Engineer: A lysine on one helix of this reverse transcriptase sits between two aspartates of our antibody Fv. The target sequence is MTDLGNLSYFLGMEFTHTSAGLLMHQSKYAKELLKRFNMSSCNPVSNQVETNLKLTCDEDGESVDATKFKQIVGSLRFLCNTRPDLIFGLGLVSRFMCNPKKSHMLAAKRLLRYVQGTTDYGVLFPTKSQKS

The starting Fv is VH: QVQLQQSDAELVKPGASVKISCKASGYTFTHNNMHWAKQKPEQGLEWIGYIILIYGPAKYNEKFKGKATLTADKSSSTAYMQLNSLTSEDSAVYFCKRDDRPHWGQGTTLTVSS VL: DIQMTQSPASLSVSVGETVTITCRASENVDDELAWYQQKQGKSPQLLVYAGDILQDGVPSRFSGSGSGTQYSLKINSLQSEDFGSYYCQHSYSIPETFGGGTRLEIK

Structure prediction before any mutation:
């Protein structure tokens, strides 16, 4: 009997035994994260970063709510514990925490749209045999 | 340079089915969802639905459920839309459109003639 | 479903004039709003995305503005090549509805 409920409550991590091995994930956290930023119903994307995206300081761009931007980035950083696939995309947007512009917020929201399509992703610790 | 190349114009009889293709190039096919739209001159543009190309589930505008079926072939980087039980109301130009940032196919004219 | 109310339906204006086209959403679309230009017989072309960001290669006489439920496309110093139809579309949720369109005619 696996009781993941109490451990998620300290770290927010869940452990699910599968036929392929042990899955460490944060599906509940990911869903609550999307709800917090009103993106539970958003259209997902298949890729974290637009092809050939080049984020600059965007000095002439419209400034956005820096508190909200920092909250999105910080929440995604915690998800990286089970989502190493997010590290590159999050790294790109994290450079703009002091004075984020609309282009930076759009990139951060795209990461949330990617998470929306992938809330069941995690890190699999495989068993010795995958034939059953 | 993203390109979406659609199949040629179709002339079909009422009651038939048609399958319109949209071949993508210039980007990784599965990195974006593929959308479809219908345009009649007097009605403007209508969104039909999209397909999530990594897994293949499609989502539809309720108006087009049962009329349209969206599929894809990852090996050929081609999306498809099948339209069933055609009537004259289905005569229109149909576009495929990649999301983020939108690029449009050239359009496929469908004429349903009795 | 989020309805997009676009106005005006048509305009007849002279070269050099300034034009504003509006699009109202029945619900907040959180800047997930694009503007397209469509020439007769052609596919739509992206002008503005995210409500106010100009797509690369689009002349600076085009600009988008707005937030929430109200968005506008402005064309300063209209040129003869700007005639055609204009559409807004939201991408916030399913269905991703279009505005009814604006036909811009040059006098």
């Amino acid at each position: 009997m696996t009781d993941l409920g109490n451990l998620s409550y300290f770290l927010g991590m869940e452990f699910t035994h599968t036929s392929a091995g042990l899955l460490m994930h944060q599906s509940k956290y990911a869903k609550e994260l999307l709800k917090r930023f009103n993106m539970s119903s958003c259209n997902p994307v298949s890729n974290q970063v637009e092809t050939n995206l080049k984020l600059t300081c965007d000095e002439d761009g419209e400034s956005v709510d820096a508190t909200k931007f920092k909250q999105i980035v910080g929440s995604l950083r915690f998800l990286c514990n089970t989502r190493p696939d997010l590290i590159f995309g999050l790294g790109l947007v994290s450079r703009f925490m002091c004075n984020p512009k609309k282009s930076h917020m759009l990139a951060a929201k795209r990461l949330l749209r990617y998470v929306q399509g992938t809330t069941d992703y995690g890190v699999l610790f495989p068993t010795k045999s995958q034939k059953s | 340079q993203v390109q979406l190349q659609q199949s040629d114009a179709e002339l079909v009889k009422p009651g038939a089915s048609v399958k319109i293709s949209c071949k993508a190039s210039g980007y990784t096919f599965t990195h974006n969802n593929m959308h479809w739209a219908k345009q009649k001159p007097e009605q403007g543009l209508e969104w039909i639905g999209y397909i999530i190309l990594i897994y293949g589930p499609a989502k539809y505008n309720e108006k087009f459920k049962g009329k349209a079926t969206l599929t894809a072939d990852k090996s050929s980087s081609t999306a498809y839309m099948q339209l069933n039980s055609l009537t004259s109301e289905d005569s229109a130009v149909y576009f495929c459109k990649r999301d983020d940032r939108p690029h449009w196919g050239q359009g496929t004219t469908l004429t349903v003639s009795s | 479903d989020i309805q997009m109310t676009q106005s005006p339906a048509s305009l007849s204006v002279s070269v050099g004039e300034t034009v504003t086209i509006t699009c109202r959403a029945s619900e907040n679309v959180d800047d997930e709003l694009a503007w397209y230009q469509q020439k007769q017989g052609k596919s739509p072309q992206l002008l503005v995305y995210a409500g106010d960001i100009l797509q690369d290669g689009v002349p600076s006489r085009f600009s988008g503005s707005g937030s929430g439920t109200q968005y506008s496309l402005k064309i300063n110093s209209l040129q003869s090549e700007d005639f055609g139809s204009y559409y807004c579309q939201h991408s916030y949720s399913i269905p991703e509805t279009f505005g009814g369109g604006t036909r811009l005619e040059i006098k």

Analyst: Every structure and outcome here is computed, with nothing measured in a lab. HC and LC mark the antibody's heavy and light chains, each numbered sequentially, and unmarked residues are the target's. That lysine is K102. The site joins a basic helical face to a loop running from N38 to T51. The starting Fv is our first reference, the design to beat.

Engineer: What about R to K at HC position 101, which salt-bridges E50, with S to G at LC position 93, which grazes S41?

Analyst: The pair is expected to hurt, and no reliable pose emerges. Lysine may not reproduce arginine's pairing, or glycine may loosen the loop.

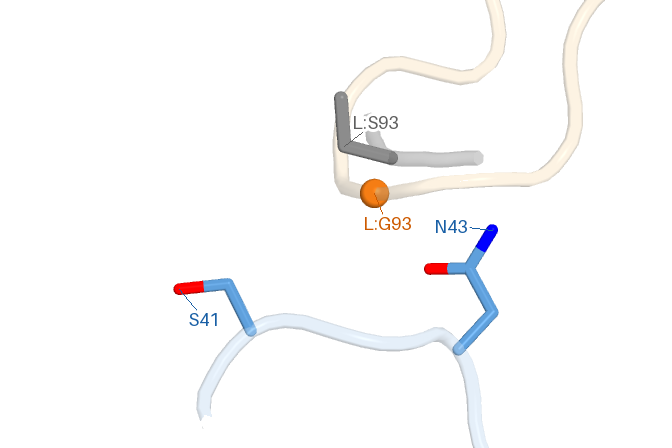
S to G at LC position 93 near S41 and N43, with old side chains gray, new ones orange and target residues blue. Throughout, dashed lines are the polar contacts of just the one model drawn; some don't hold up in repeat predictions, and the text doesn't count them.

Engineer: Take D to N at LC position 31, which salt-bridges K102, and E to R at LC position 96, which hydrogen-bonds N43.

Analyst: This is expected to hurt badly. The pose is uncertain, but losing two acids and adding a base probably suits this positive surface poorly.

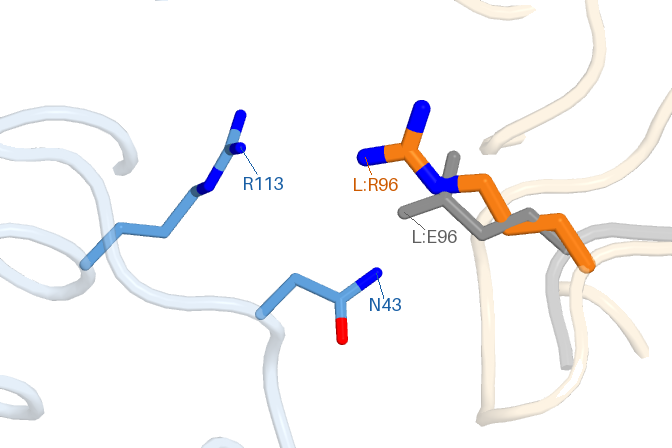
E to R at LC position 96, laid onto the reference pose, with N43 and R113.

Engineer: And D to N at LC position 52? The aspartate salt-bridges K102 but lies near E62.

Analyst: That is expected to help, and it becomes the reference. Asparagine hydrogen-bonds both E62 and K102, so a neutral amide likely removes repulsion while still engaging the lysine.

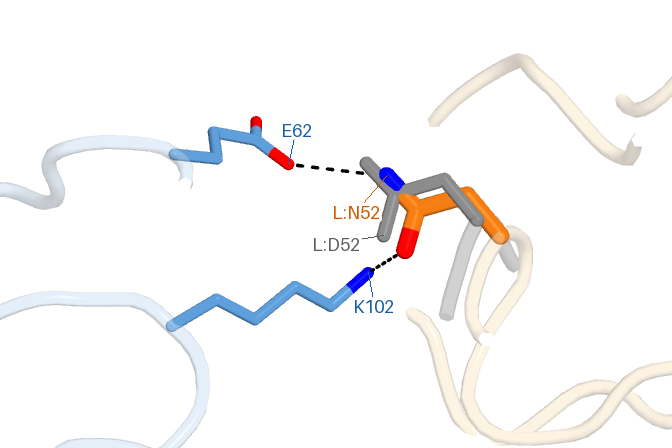
D to N at LC position 52, with E62 and K102.

Engineer: Suppose we make N to I at LC position 52, the partner of E62 and K102, plus Y to V at HC position 55, which packs and hydrogen-bonds with Y121.

Analyst: Together they are expected to hurt. The placement is unreliable, though neither new side chain can form hydrogen bonds, which may matter.

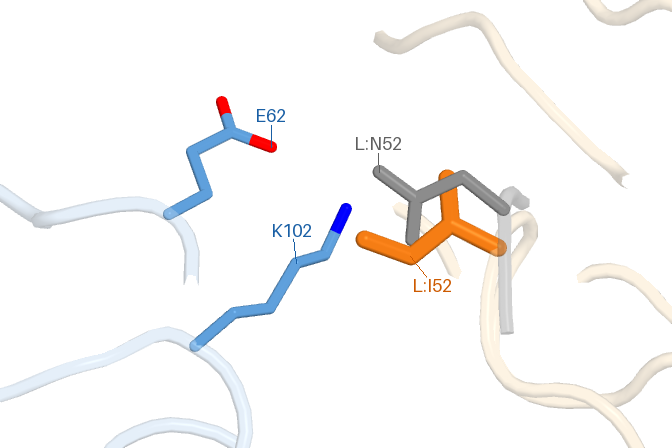
N to I at LC position 52, with E62 and K102.

Engineer: Consider N to T at HC position 32, which brushes S46, and N to P at HC position 33, which hydrogen-bonds S46 and the P44 backbone.

Analyst: Expect these to hurt severely, with no dependable pose. Proline donates no hydrogen bond and could distort the loop, but threonine may contribute.

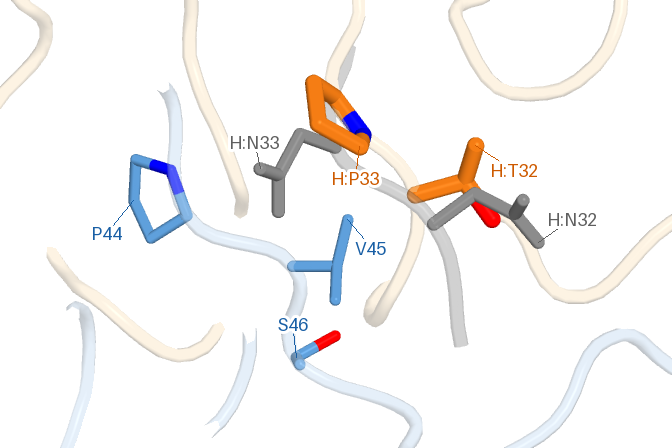
N to T at HC position 32 and N to P at 33, with P44, V45 and S46.

Engineer: How does A to E at LC position 50 fare? The alanine rests on L106, and its backbone hydrogen-bonds K102.

Analyst: It is expected to hurt. Without a trustworthy pose, I can only infer that a longer, charged side chain fits poorly against leucine.

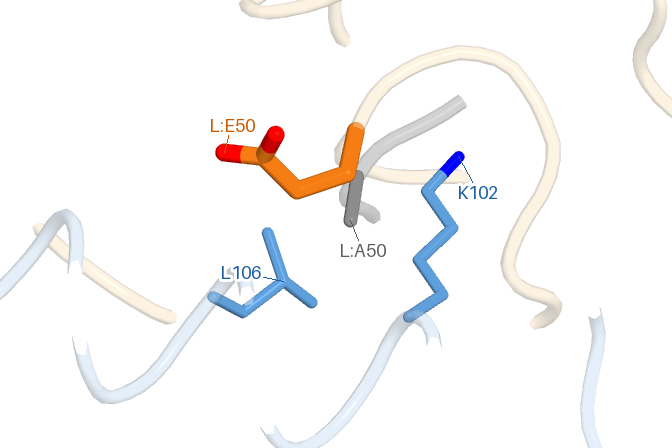
A to E at LC position 50, with K102 and L106.

Engineer: Try Y to F at HC position 55, beside Y121; D to R at HC position 100, which salt-bridges R110 and R113; and E to W at LC position 32, which skims R113.

Analyst: The combination is expected to hurt greatly. No pose is convincing. Placing arginine against two arginines is a plausible cause, though it isn't isolated.

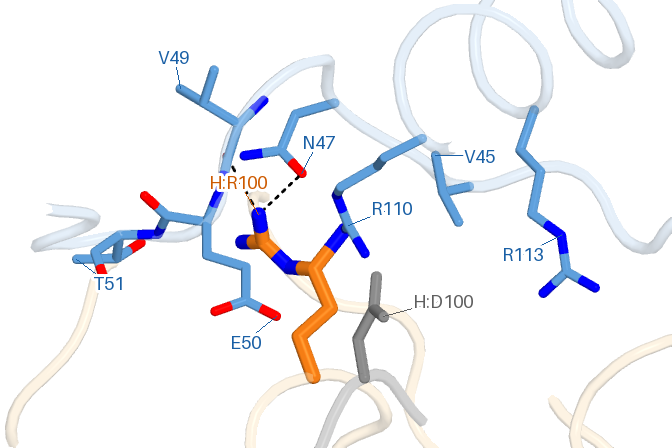
D to R at HC position 100, with target residues including E50, R110 and R113.

Engineer: What of N to T at HC position 33, D to Y at HC position 100 and A to I at LC position 50? The originals contact P44 and S46, R110 and R113, and K102 and L106, respectively.

Analyst: These are also expected to hurt a lot, leaving the pose unsettled. Lost salt bridges, lost hydrogen bonds or crowding at L106 could each be responsible.

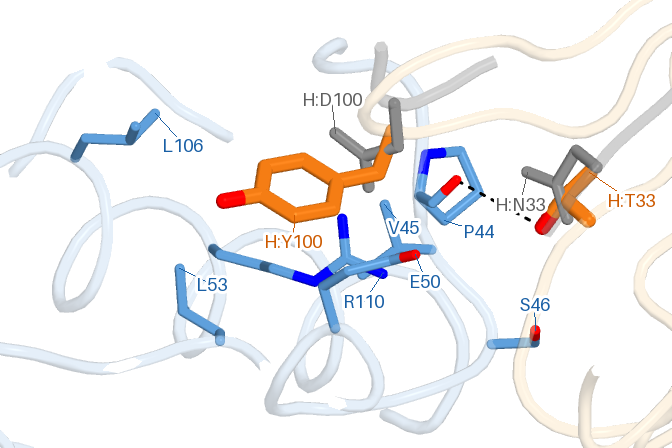
D to Y at HC position 100 and N to T at 33, with target residues including P44, S46 and R110.

Engineer: Now Y to I at HC position 55, which hydrogen-bonds Y121, and D to W at LC position 31, which pairs with K102.

Analyst: The replacements are expected to hurt. Isoleucine packs against Y121, and tryptophan against V64 and K102, but both polar links vanish, as does LC N52's bond to E62. Packing apparently doesn't compensate.

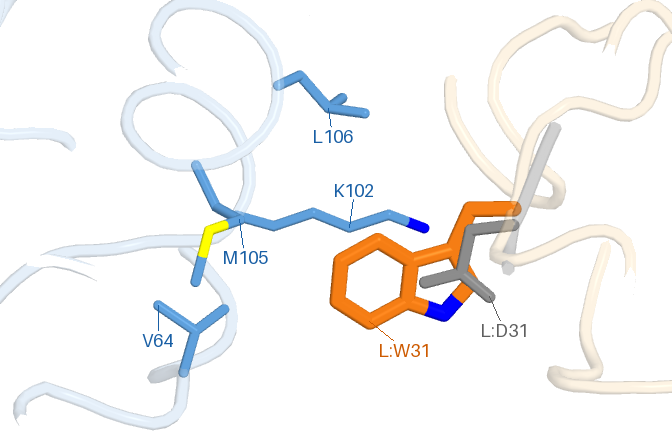
D to W at LC position 31, with V64, K102, M105 and L106.

Engineer: Take N to R at HC position 33, bonded to P44 and S46, with Y to W at LC position 92, which hydrogen-bonds the N38 backbone.

Analyst: This design is expected to help and takes over as reference. Arginine keeps the P44 backbone bond. Tryptophan lies against N38, M39 and C42, with a backbone bond to N43. Its broad ring may suit that patch, though HC contacts also shift and credit can't be divided.

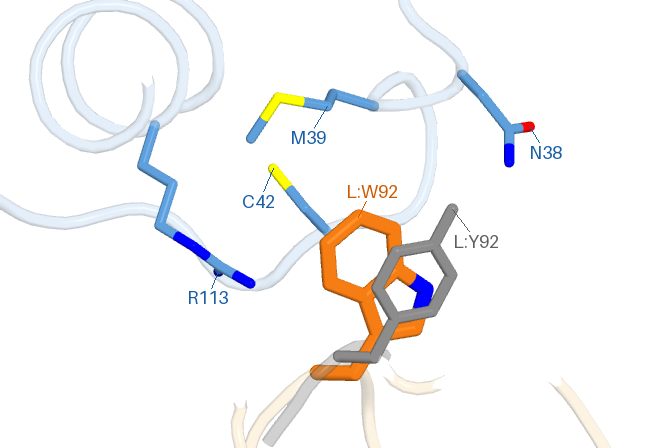
Y to W at LC position 92, with N38, M39, C42 and R113.

Engineer: What about H to N at HC position 31, which contacts S46 and N47, and D to E at HC position 99, which has no stable contact?

Analyst: They are expected to hurt substantially. Asparagine makes backbone hydrogen bonds with S46 and N47, glutamate just reaches V45, and HC Y55 loses P44 and V45. The longer acid may disturb the loop's seating.

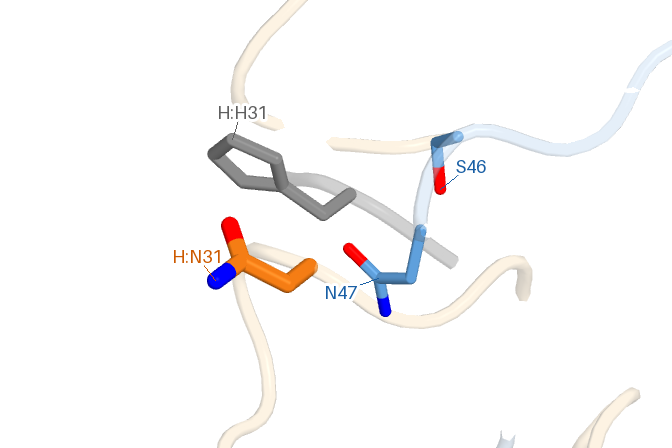
H to N at HC position 31, with S46 and N47.

Engineer: And N to Y at HC position 32, which now hydrogen-bonds N47?

Analyst: It is expected to hurt. Tyrosine bonds to T51 instead, and HC D100 stops packing on E50. The bulkier ring may displace its neighbours.

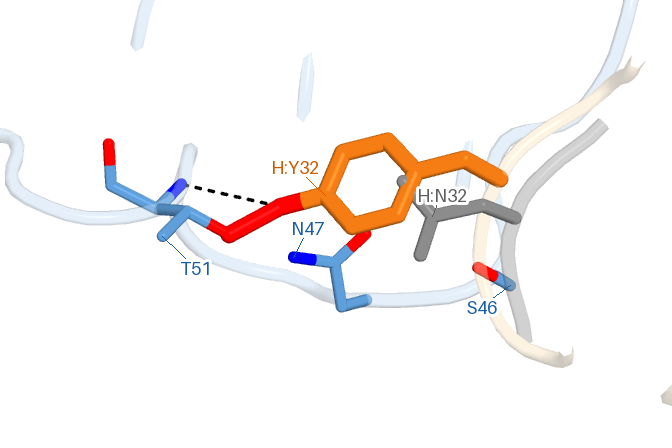
N to Y at HC position 32, with S46, N47 and T51.

Engineer: Consider N to H at HC position 32, N to S at LC position 52 and W to Y at LC position 92. The originals meet N47, E62 and K102, and the patch around M39, respectively.

Analyst: Expect the set to hurt. Histidine only grazes S46 and T51, serine holds K102 but not E62, and tyrosine trades the packing for an N38 backbone bond. Any of these losses could matter.

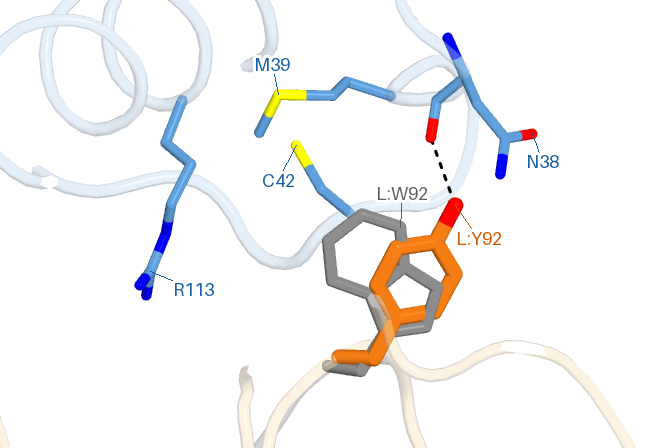
W to Y at LC position 92, with N38, M39, C42 and R113.

Engineer: Try H to S at HC position 31, beside S46 and N47, and D to Q at LC position 30, which salt-bridges K109.

Analyst: This pair is expected to hurt. Both make only glancing contacts, and HC Y55 leaves P44 and V45. The lost K109 pairing probably contributes.

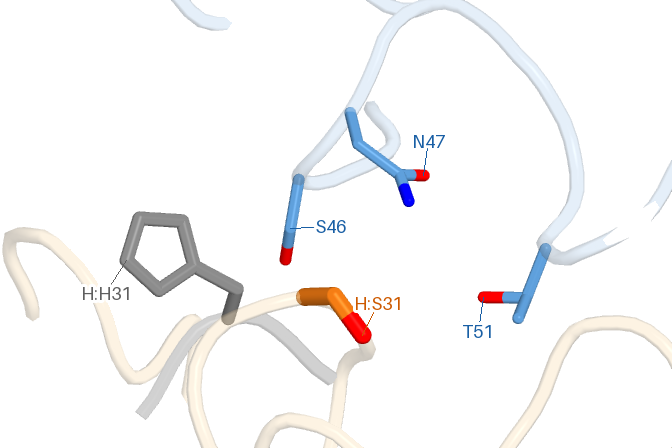
H to S at HC position 31, with S46, N47 and T51.

Engineer: Suppose H to N at HC position 31, beside S46 and N47, accompanies I to G at LC position 94, whose backbone hydrogen-bonds N43.

Analyst: That is expected to help, giving a new reference. The S46 and N43 backbone bonds persist, while LC S91 gains a bond to R113 and LC S93 one to S41. Glycine may let the loop settle. The same asparagine fared badly alongside HC E99, so its partner replacement seems decisive.

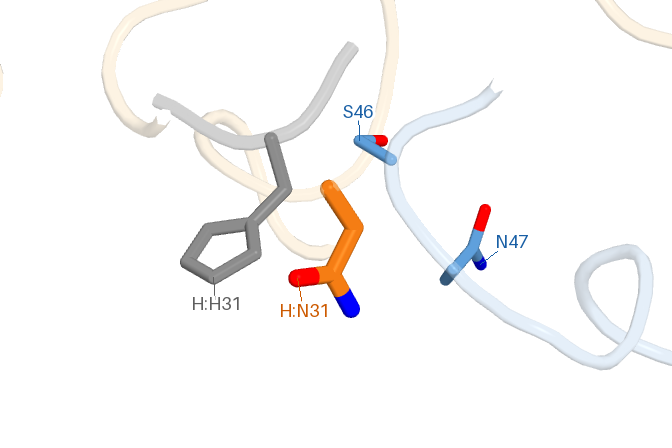
H to N at HC position 31, with S46 and N47.

Engineer: What about N to Y at HC position 31, backbone-bonded to S46; R to K at HC position 33, now near the like-charged R113; and I to M at LC position 53, against K102?

Analyst: These are expected to help and are carried forward. Tyrosine and methionine keep the old contacts, and lysine restores the P44 backbone bond, though it remains near R113. LC S91 loses its R113 bond, so contacts only partly explain the gain.

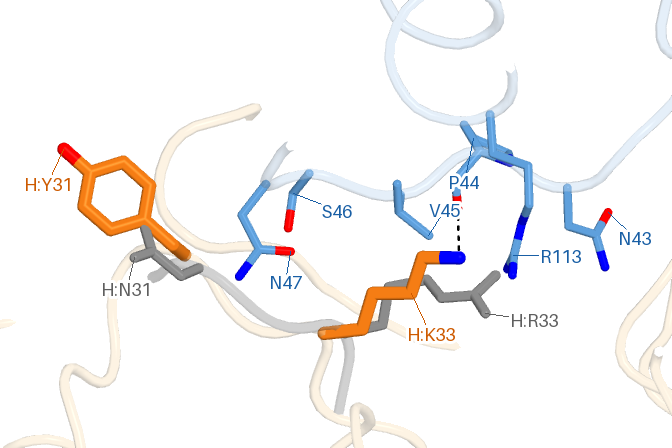
R to K at HC position 33 and N to Y at 31, with target residues including P44, S46 and R113.

Engineer: Which design is best overall?

Analyst: That one, predicted to be far better than the start, with a confidently modelled interface: VH: QVQLQQSDAELVKPGASVKISCKASGYTFTYNKMHWAKQKPEQGLEWIGYIILIYGPAKYNEKFKGKATLTADKSSSTAYMQLNSLTSEDSAVYFCKRDDRPHWGQGTTLTVSS VL: DIQMTQSPASLSVSVGETVTITCRASENVDDELAWYQQKQGKSPQLLVYAGNMLQDGVPSRFSGSGSGTQYSLKINSLQSEDFGSYYCQHSWSGPETFGGGTRLEIK

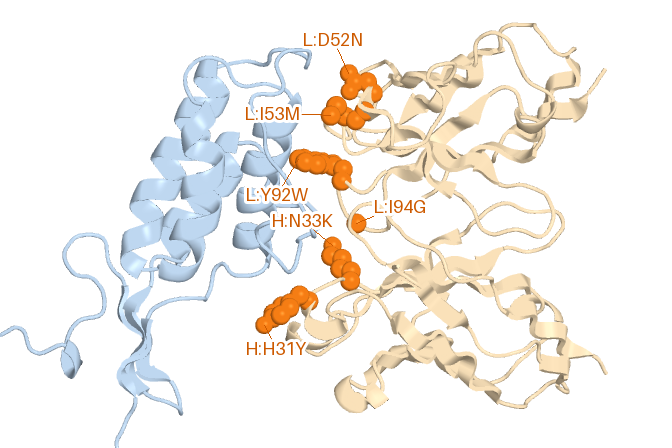
The final complex, with target pale blue, binder pale orange and changed side chains as orange spheres.

Engineer: What does this target want?

Analyst: The predictions favor acids facing its basic helices: LC D31 for K102, LC D30 for K109, LC E32 for R113 and HC D100 for R110. HC R101 pairs with E50. Between K102 and E62 they prefer neutral LC N52, and against L106, small LC A50.

Along the target's loop, they favor designs with LC W92 over M39 and C42, LC G94 and LC E96 at N43, and hydrogen bonds from HC K33 to P44 and the HC Y31 backbone to S46. They disfavor glutamate at LC position 50, tyrosine at HC position 32, and combinations that remove the salt-bridging acids or lengthen HC D99. Most replacements came in groups, so their individual roles remain inferences.